# Nanobody substitutions at the sheet face of Enhancer of rudimentary homolog

An exposed β-sheet poses a mixed chemical problem. Its aliphatic and aromatic side chains offer surface to bury, but charged and polar groups lie among them, and a binder must either pair with these or leave them access to water. The site examined here is such a face, with an adjoining helical segment and loops, on Enhancer of rudimentary homolog from a flowering plant.

Target sequence: MANNKHTIILMQPTPNRMTRTFMDYGSIGQAMEALCAMYEKKLRDVNPTVQNLTYDISDLFNFIDGLADLSALVYDYTIQAYLPCDRQWIKTKLHRHIRCLARDHGRLY

Starting nanobody (VHH) sequence: QVQLVETGGGLVQAGGSLRLSCAASGNIDDIDWMGWFRQAPGKQRELVAAILLTGNTNYADSVKGRFTISRDNTKGSVYLQMNSLKPEDTAVYYCAAAPGFSSSSGPLYWGRGTQVTVSS

Co-folded model of the target and the binder:
């Protein structure tokens, strides 16, 4: 399956270029889960006494839009190359990821 | 455009060391991300190590502690010091570069590759 597309996330959290970082993952899904986990950690840090944090997709998108820069490089086996993907592409994949998690509750995936 | 040229590959005994070099030329002003990939026969190309202009690095788990990526800002060059080499490290090693984080980013630039062979 194409689910194992090596994915590199390029991120600049603040306007300061010294905050640039990157992470790589074995699949698009793993990259999306890591971005969700990053936001969830931020929520927990700001709300340390709340046991059951919840958020909707618009909250996650506001977090993503607040990053000074965000893009991805995703391996495409068909052309044997990494394709650049922008912030909007990432938001679309995050939305799909969140919907799949909601539907897969109690199912094998 | 950007051209990448790898040097430093060759035959080495297990436990030995090699240093790969990648020289970038052309319109390199916007290159923020550089890295090394490798591809063994019958396997998919995999990221080995990468480095940003800021000095931030990342490594594949299989090479952590043995390989070190570095760069020379004045030359536009990136290096891969490979220590404690194993037969499993045998592959063609490719240098790659991305033009940056901005919306003007294109696909990765690739070098031709350099063969590394680790004999037992």
């Amino acid at each position: 399956m194409a689910n194992n597309k090596h994915t590199i996330i390029l991120m600049q959290p603040t306007p300061n270029r010294m905050t640039r970082t990157f992470m790589d993952y074995g699949s698009i899904g793993q990259a999306m889960e890591a971005l969700c986990a990053m936001y969830e950690k931020k929520l927990r840090d700001v709300n340390p006494t709340v046991q059951n944090l919840t958020y909707d997709i618009s909250d996650l998108f506001n977090f993503i839009d607040g990053l000074a820069d965000l893009s991805a490089l995703v391996y495409d086996y068909t052309i044997q190359a990494y394709l650049p993907c922008d912030r909007q592409w990432i938001k679309t994949k995050l939305h799909r990821h969140i919907r799949c998690l909601a539907r897969d509750h109690g199912r094998l995936y | 455009q950007v051209q990448l040229v790898e040097t430093g590959g060759g035959l080495v005994q297990a436990g030995g060391s090699l240093r790969l070099s990648c020289a970038a030329s052309g319109n390199i002003d916007d290159i923020d991300w550089m890295g090394w990939f490798r591809q063994a026969p019958g396997k998919q190309r995999e990221l080995v190590a990468a480095i940003l202009l800021t000095g931030n690095t990342n490594y594949a788990d299989s090479v952590k502690g043995r390989f070190t990526i570095s760069r020379d800002n004045t030359k536009g060059s990136v290096y891969l010091q490979m220590n404690s080499l194993k037969p499993e490290d045998t592959a063609v090693y490719y240098c790659a570069a991305a033009p940056g984080f901005s919306s003007s980013s294109g696909p990765l630039y690739w070098g031709r590759g350099t063969q590394v062979t680790v004999s037992s």

Every structure here is predicted, and every binding outcome is inferred from those structures without measurement. Residues are numbered sequentially along each chain, not by an antibody scheme. Each step makes a substitution in the baseline, the best binder design so far.

In the starting model, the binder's CDR1 and CDR2 loops cover the region around target Phe22 and Arg20. CDR3 reaches from target Leu10 to Leu73 and Tyr82, and framework residues also meet target Tyr82.

## The hydrophobic face of the sheet

Step 1, L108Q in CDR3, is predicted to weaken binding greatly. Binder Leu108 rests against target Leu73 and Tyr82, whereas the glutamine variant cannot be placed reliably on the target. An amide is probably a poor replacement for hydrocarbon here, because burying it costs hydrogen bonds to water. Leu108 stays.

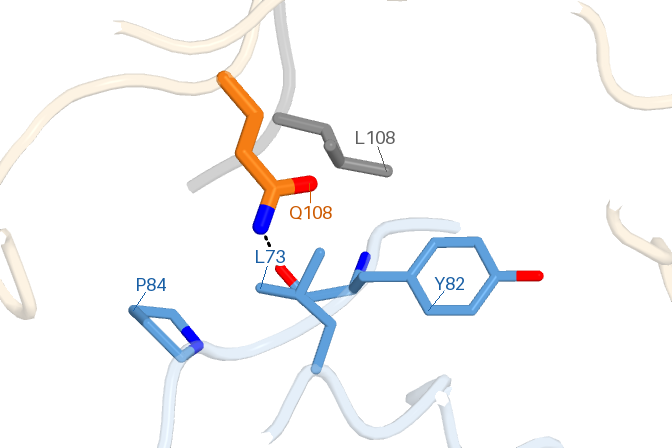
L108Q is shown beside target Leu73, Tyr82 and Pro84, with the old side chain in gray, the new one in orange and target residues in blue. In every panel, a dashed line is a polar contact in that particular model; some don't hold up in repeat predictions, and the text doesn't count them.

Step 2 makes W33F in CDR1 and is predicted to be helpful. Phe33 covers target Ile8, Leu10 and Phe22, just as the tryptophan does, while neighboring binder Asp32 loses its salt bridge to target Arg17. These contacts do not explain the gain, although a smaller ring with no polar NH may suit the nonpolar patch better. W33F enters the baseline.

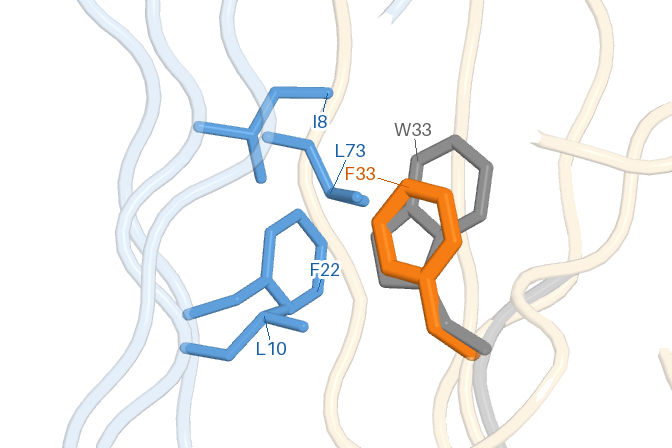
W33F is shown with target Ile8, Leu10, Phe22 and Leu73.

## CDR3 and the arginine edge

With G106Q in CDR3, the step 3 variant is expected to be a weaker binder. Glycine and glutamine alike only graze target Pro84. Elsewhere in the loop, binder Phe101 gains contact with target Asp69 and binder Ser103 loses contact with target Asp86. The added side chain may shift a loop that relies on glycine's conformational freedom, and it is not kept.

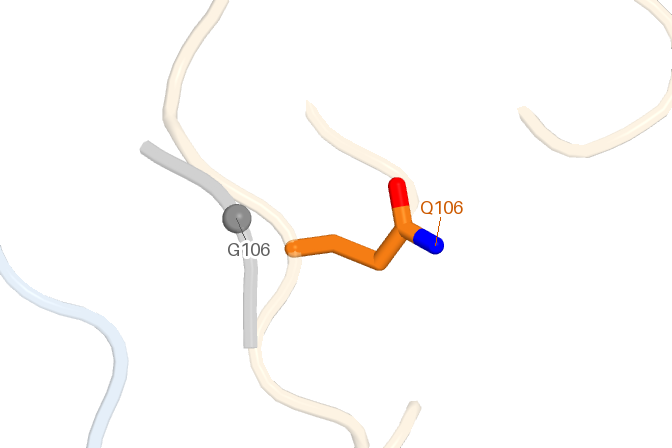
G106Q is shown in close-up, with no target residue near enough to be drawn.

Step 4, F101Q in CDR3, is predicted to destabilize the complex severely. In the baseline, Phe101 lies against target Leu10, Met11, Gln12 and Arg20 and makes a backbone hydrogen bond to target Ser71. With glutamine, no dependable binding arrangement emerges. The flat, nonpolar ring appears to supply packing that a flexible amide cannot, so Phe101 is retained.

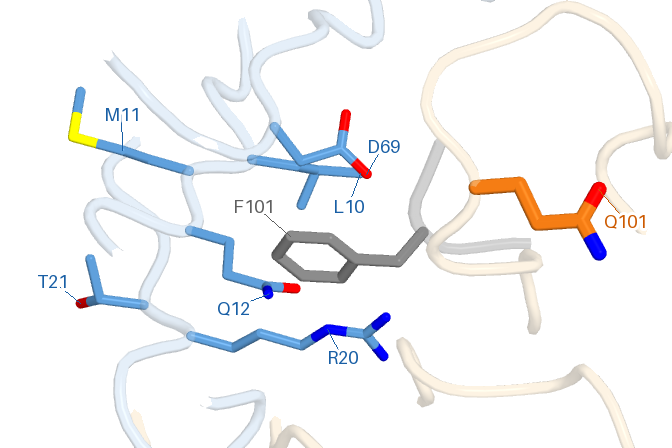
F101Q is overlaid on the earlier design's pose, among target Leu10, Met11, Gln12, Arg20, Thr21 and Asp69.

In step 5, the CDR1 substitution D32Q is predicted to be very harmful. Binder Asp32 forms a salt bridge with target Arg20, and the position of the variant on the target is uncertain. Glutamine can form hydrogen bonds but has no negative charge, which suggests that charge pairing matters at this edge. The baseline keeps Asp32.

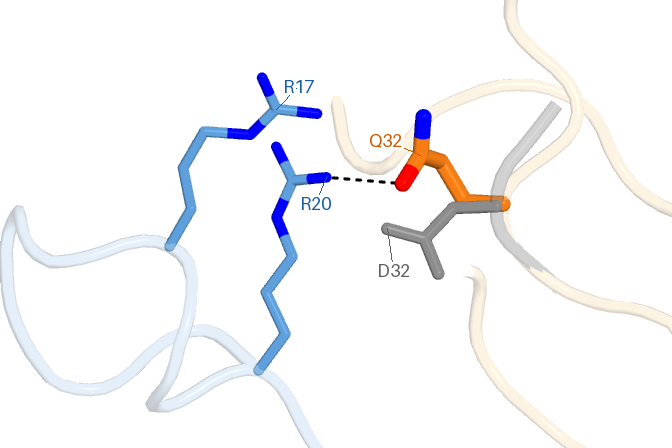
D32Q is shown with target Arg17 and Arg20.

Step 6 introduces P107L in CDR3, and much weaker binding is predicted. Binder Pro107 makes only glancing contact with target Tyr82 and Pro84, yet the leucine variant has no well-defined docking. So little contact does not account for so large a loss. Proline restricts the backbone and may hold the loop in a useful shape next to binder Leu108. The substitution is dropped.

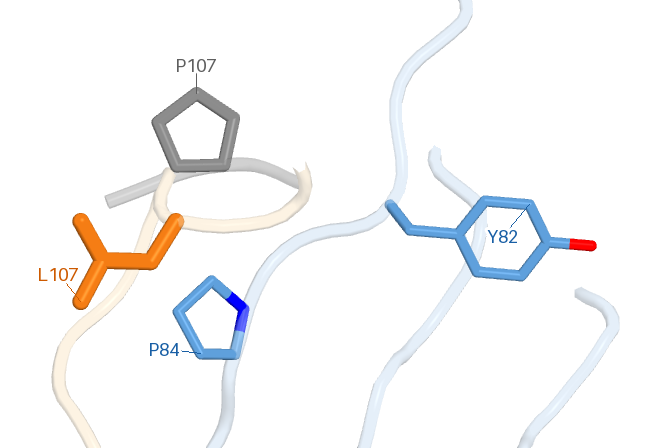
P107L is superimposed on the earlier design's pose, beside target Tyr82 and Pro84.

## The target segment from Met18 to Asp24

Step 7, T54D in CDR2, is predicted to destabilize the complex greatly. Binder Thr54 sits against target Met18 in the helical segment, and the aspartate variant yields no trustworthy model of the complex. Threonine's small, partly nonpolar shape probably fits beside methionine better than a carboxylate does, even with target arginines nearby. Thr54 remains.

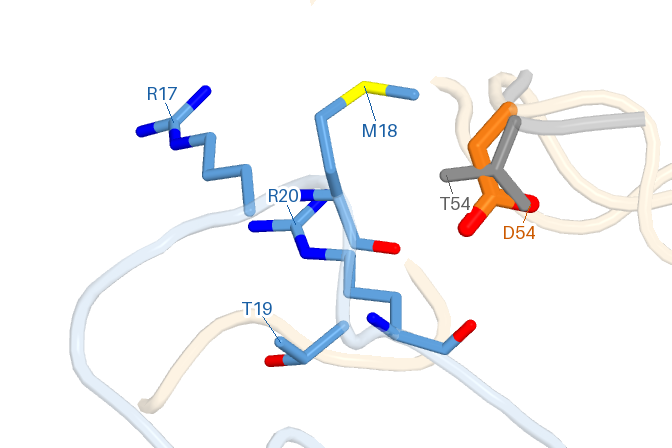
T54D is laid onto the earlier design's pose, near target Arg17, Met18, Thr19 and Arg20.

Step 8, N58L in CDR2, is predicted to strengthen binding greatly. Binder Asn58 touches target Phe22 and hydrogen-bonds to target Asp24. Leucine gives up that bond and lies along target Phe22, Met23 and Asp24. Binder Asn56 also gains contact with target Phe22, while binder Phe33 loses target Leu10 and binder Leu47 loses target Asp24.

A likely explanation is that an exposed hydrogen bond, which competes with water, is worth less than broader nonpolar coverage of this strand. The baseline becomes W33F/N58L.

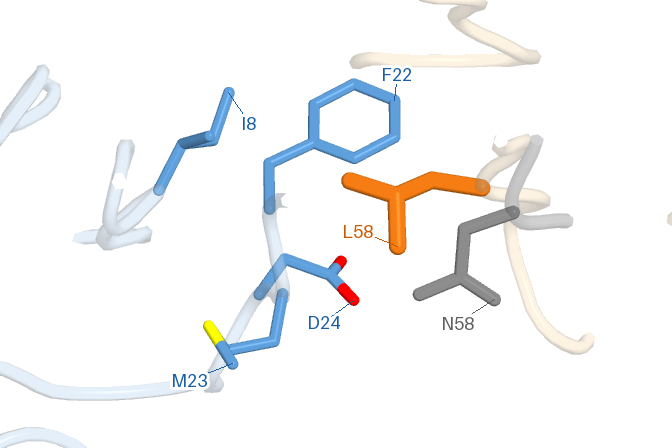
N58L is shown with target Ile8, Phe22, Met23 and Asp24.

The step 9 variant, T54P, is expected to be a far weaker binder. In the current baseline, Thr54 contacts target Met18 and Arg20, but with proline the binder has no reliable placement. Proline removes both the hydroxyl and the backbone NH and may distort the CDR2 turn. Taken with T54D, this suggests that the position depends on threonine's particular fit, and the baseline is unchanged.

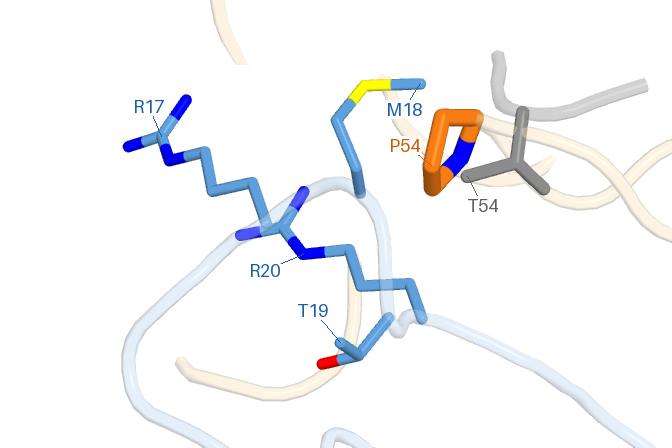
T54P is overlaid on the earlier design's pose, with target Arg17, Met18, Thr19 and Arg20.

Step 10 makes D32G in CDR1 and is predicted to be highly harmful. The salt bridge to target Arg20 disappears, and Gly32 makes no lasting contact with the target. Binder Phe33 regains target Leu10 and binder Gln44 meets target Tyr77, while binder Asn56 leaves target Phe22. Since glutamine and glycine both fare badly, the missing carboxylate is the simplest common explanation. Asp32 is kept.

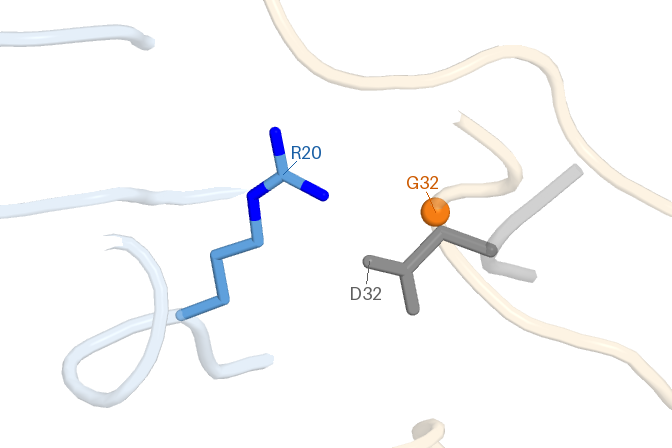
D32G is shown next to target Arg20.

## CDR3 across the central strands

In step 11, G106M is predicted to weaken binding sharply. Where binder Gly106 only brushes target Pro84, methionine presses against target Leu73 and Pro84, and binder Gln44 gains contact with target Tyr77. The added contacts do not explain the loss. As with G106Q, a side chain here may cost more in loop geometry than it returns in packing. Gly106 stays.

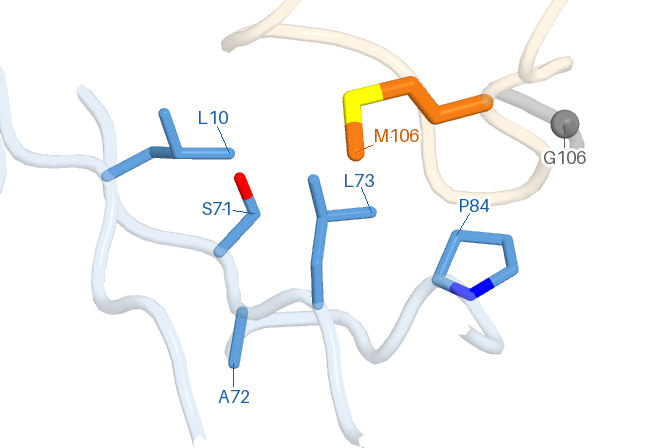
G106M is shown with target Leu10, Ser71, Ala72, Leu73 and Pro84.

Step 12, F101G, is predicted to destabilize the complex substantially. Removing the ring abolishes this position's packing against target Leu10, Met11, Gln12 and Arg20, and Gly101 makes only a backbone hydrogen bond to target Asp69. Binder Asp32, Phe33 and Gln44 gain packing with target Arg20, Leu10 and Tyr77, respectively, but this apparently cannot replace the ring. The variant is set aside.

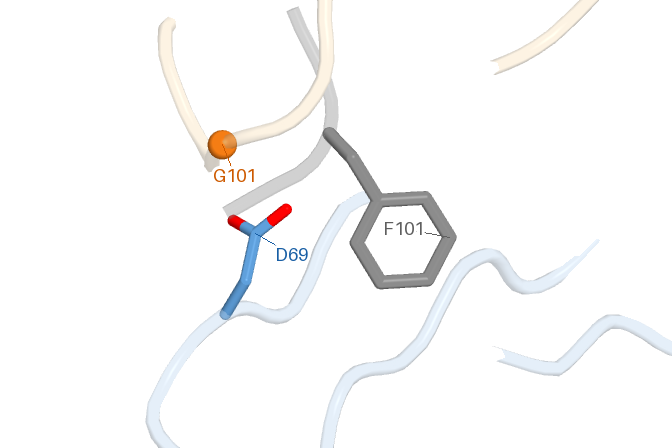
F101G is shown near target Asp69, with the old binder laid onto the new pose.

With F101L in step 13, the nanobody is expected to be a much weaker binder. Leu101 contacts target Asp69 in place of the phenylalanine's partners, target Leu10, Met11, Gln12 and Arg20. Binder Asp32 adds packing against target Arg20. Hydrophobic character alone seems insufficient, perhaps because a branched side chain lacks the reach and flat face of the ring. Phe101 remains.

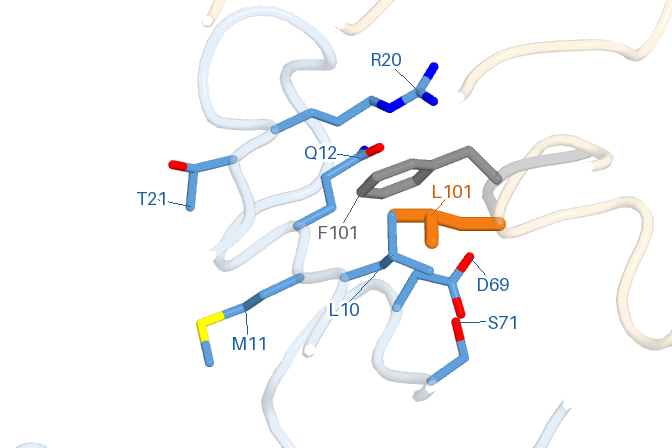
F101L is shown among target Leu10, Met11, Gln12, Arg20, Thr21, Asp69 and Ser71.

Step 14, F101Y, is predicted to be very harmful. Tyrosine adds only a hydroxyl to the ring that meets target Leu10, Met11, Gln12 and Arg20, yet no convincing bound arrangement results. The site may lack room or a hydrogen-bond partner for that group. Together, the variants at this position point to a need for an unsubstituted phenyl ring, which the baseline retains.

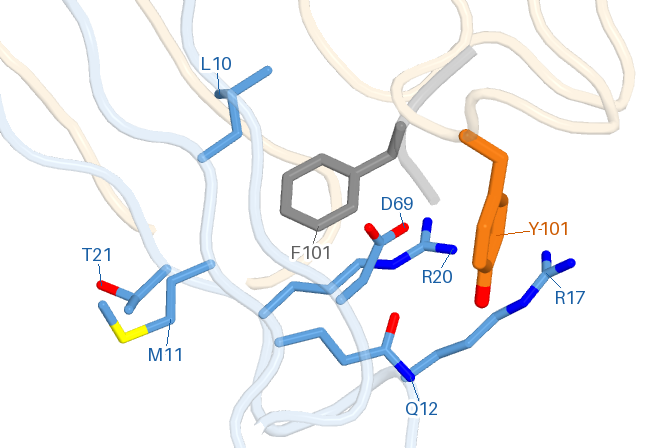
F101Y is superimposed on the earlier design's pose, with target Leu10, Met11, Gln12, Arg17, Arg20, Thr21 and Asp69.

In step 15, S102L is predicted to weaken binding by a wide margin. Binder Ser102 makes a backbone hydrogen bond to target Asp69. Leucine loses this bond and only skims target Gln12, Arg20 and Asp69. Binder Trp110 gains contact with target Tyr82, while binder Asn56 loses target Phe22. A bulky nonpolar group in these polar surroundings probably displaces the backbone while burying little. Ser102 is kept.

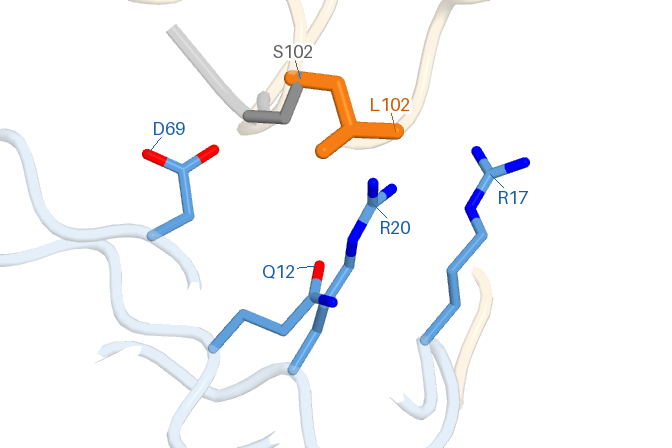
S102L is shown with target Gln12, Arg17, Arg20 and Asp69.

Step 16, A98L near the start of CDR3, is predicted to stabilize the complex. Binder Ala98 has no persistent contact with the target, whereas leucine reaches target Leu73. Binder Phe33 recovers its contact with target Leu10, and binder Ser103 gains a backbone hydrogen bond to target Ser71 and packing against target Pro84. The longer side chain plausibly fills a gap over the hydrophobic sheet and helps the loop settle. A98L is carried forward.

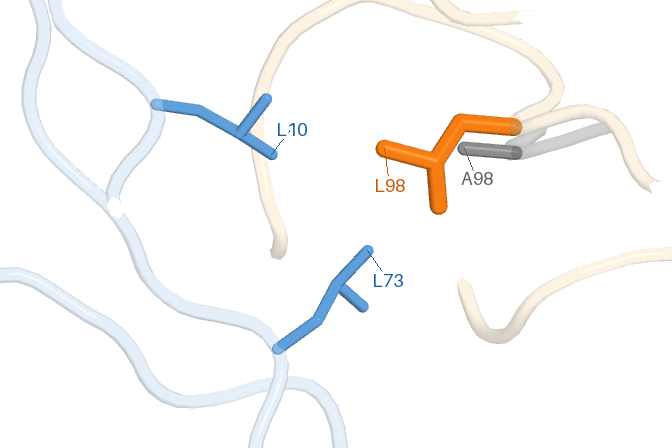
A98L is shown with target Leu10 and Leu73.

## The assembled interface

The best design overall is W33F/N58L/A98L. It is expected to be a much stronger binder than the starting nanobody, and its interface is modelled with confidence.

Final nanobody sequence: QVQLVETGGGLVQAGGSLRLSCAASGNIDDIDFMGWFRQAPGKQRELVAAILLTGNTLYADSVKGRFTISRDNTKGSVYLQMNSLKPEDTAVYYCAALPGFSSSSGPLYWGRGTQVTVSS

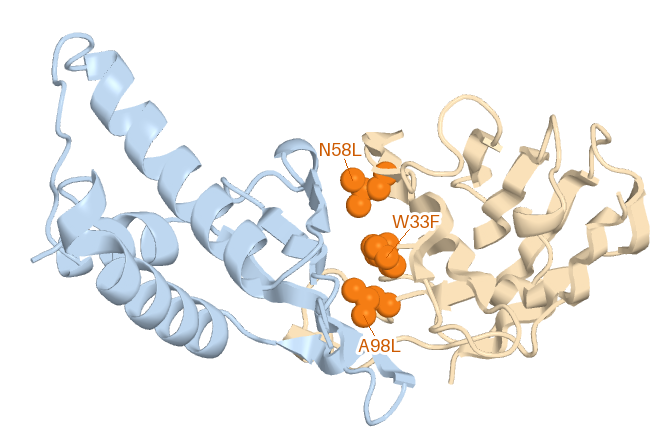
The whole final complex is shown with the target in pale blue, the binder in pale orange and the W33F/N58L/A98L side chains as orange spheres.

The predictions favor a binder that covers the sheet with well-fitted nonpolar side chains. Binder Phe33 lies over target Ile8, Leu10 and Phe22, and binder Leu58 extends that coverage along target Phe22 to Asp24. Binder Leu98 and Leu108 converge on target Leu73, with Leu108 also meeting target Tyr82. At binder position 101, phenylalanine is strongly preferred to every alternative tried, and it lies against target Leu10, Met11 and Arg20. Binder Ala50 and Leu52 at target Phe22, and binder Phe37 and Trp110 at target Tyr82, add to this surface, although no step tests them.

At the edge of the site, the models favor a negative charge at binder position 32 opposite target Arg20, and threonine at position 54 beside target Met18. Within CDR3 they favor keeping Ser102, Gly106 and Pro107, probably for the loop shape these residues support.

The predictions argue against a polar replacement for binder Phe101 or Leu108, loss of the charge on Asp32, aspartate or proline at position 54, and added bulk at positions 102, 106 and 107. Extra hydrocarbon is predicted to help at binder positions 58 and 98, where it appears to reach the sheet without upsetting the loops.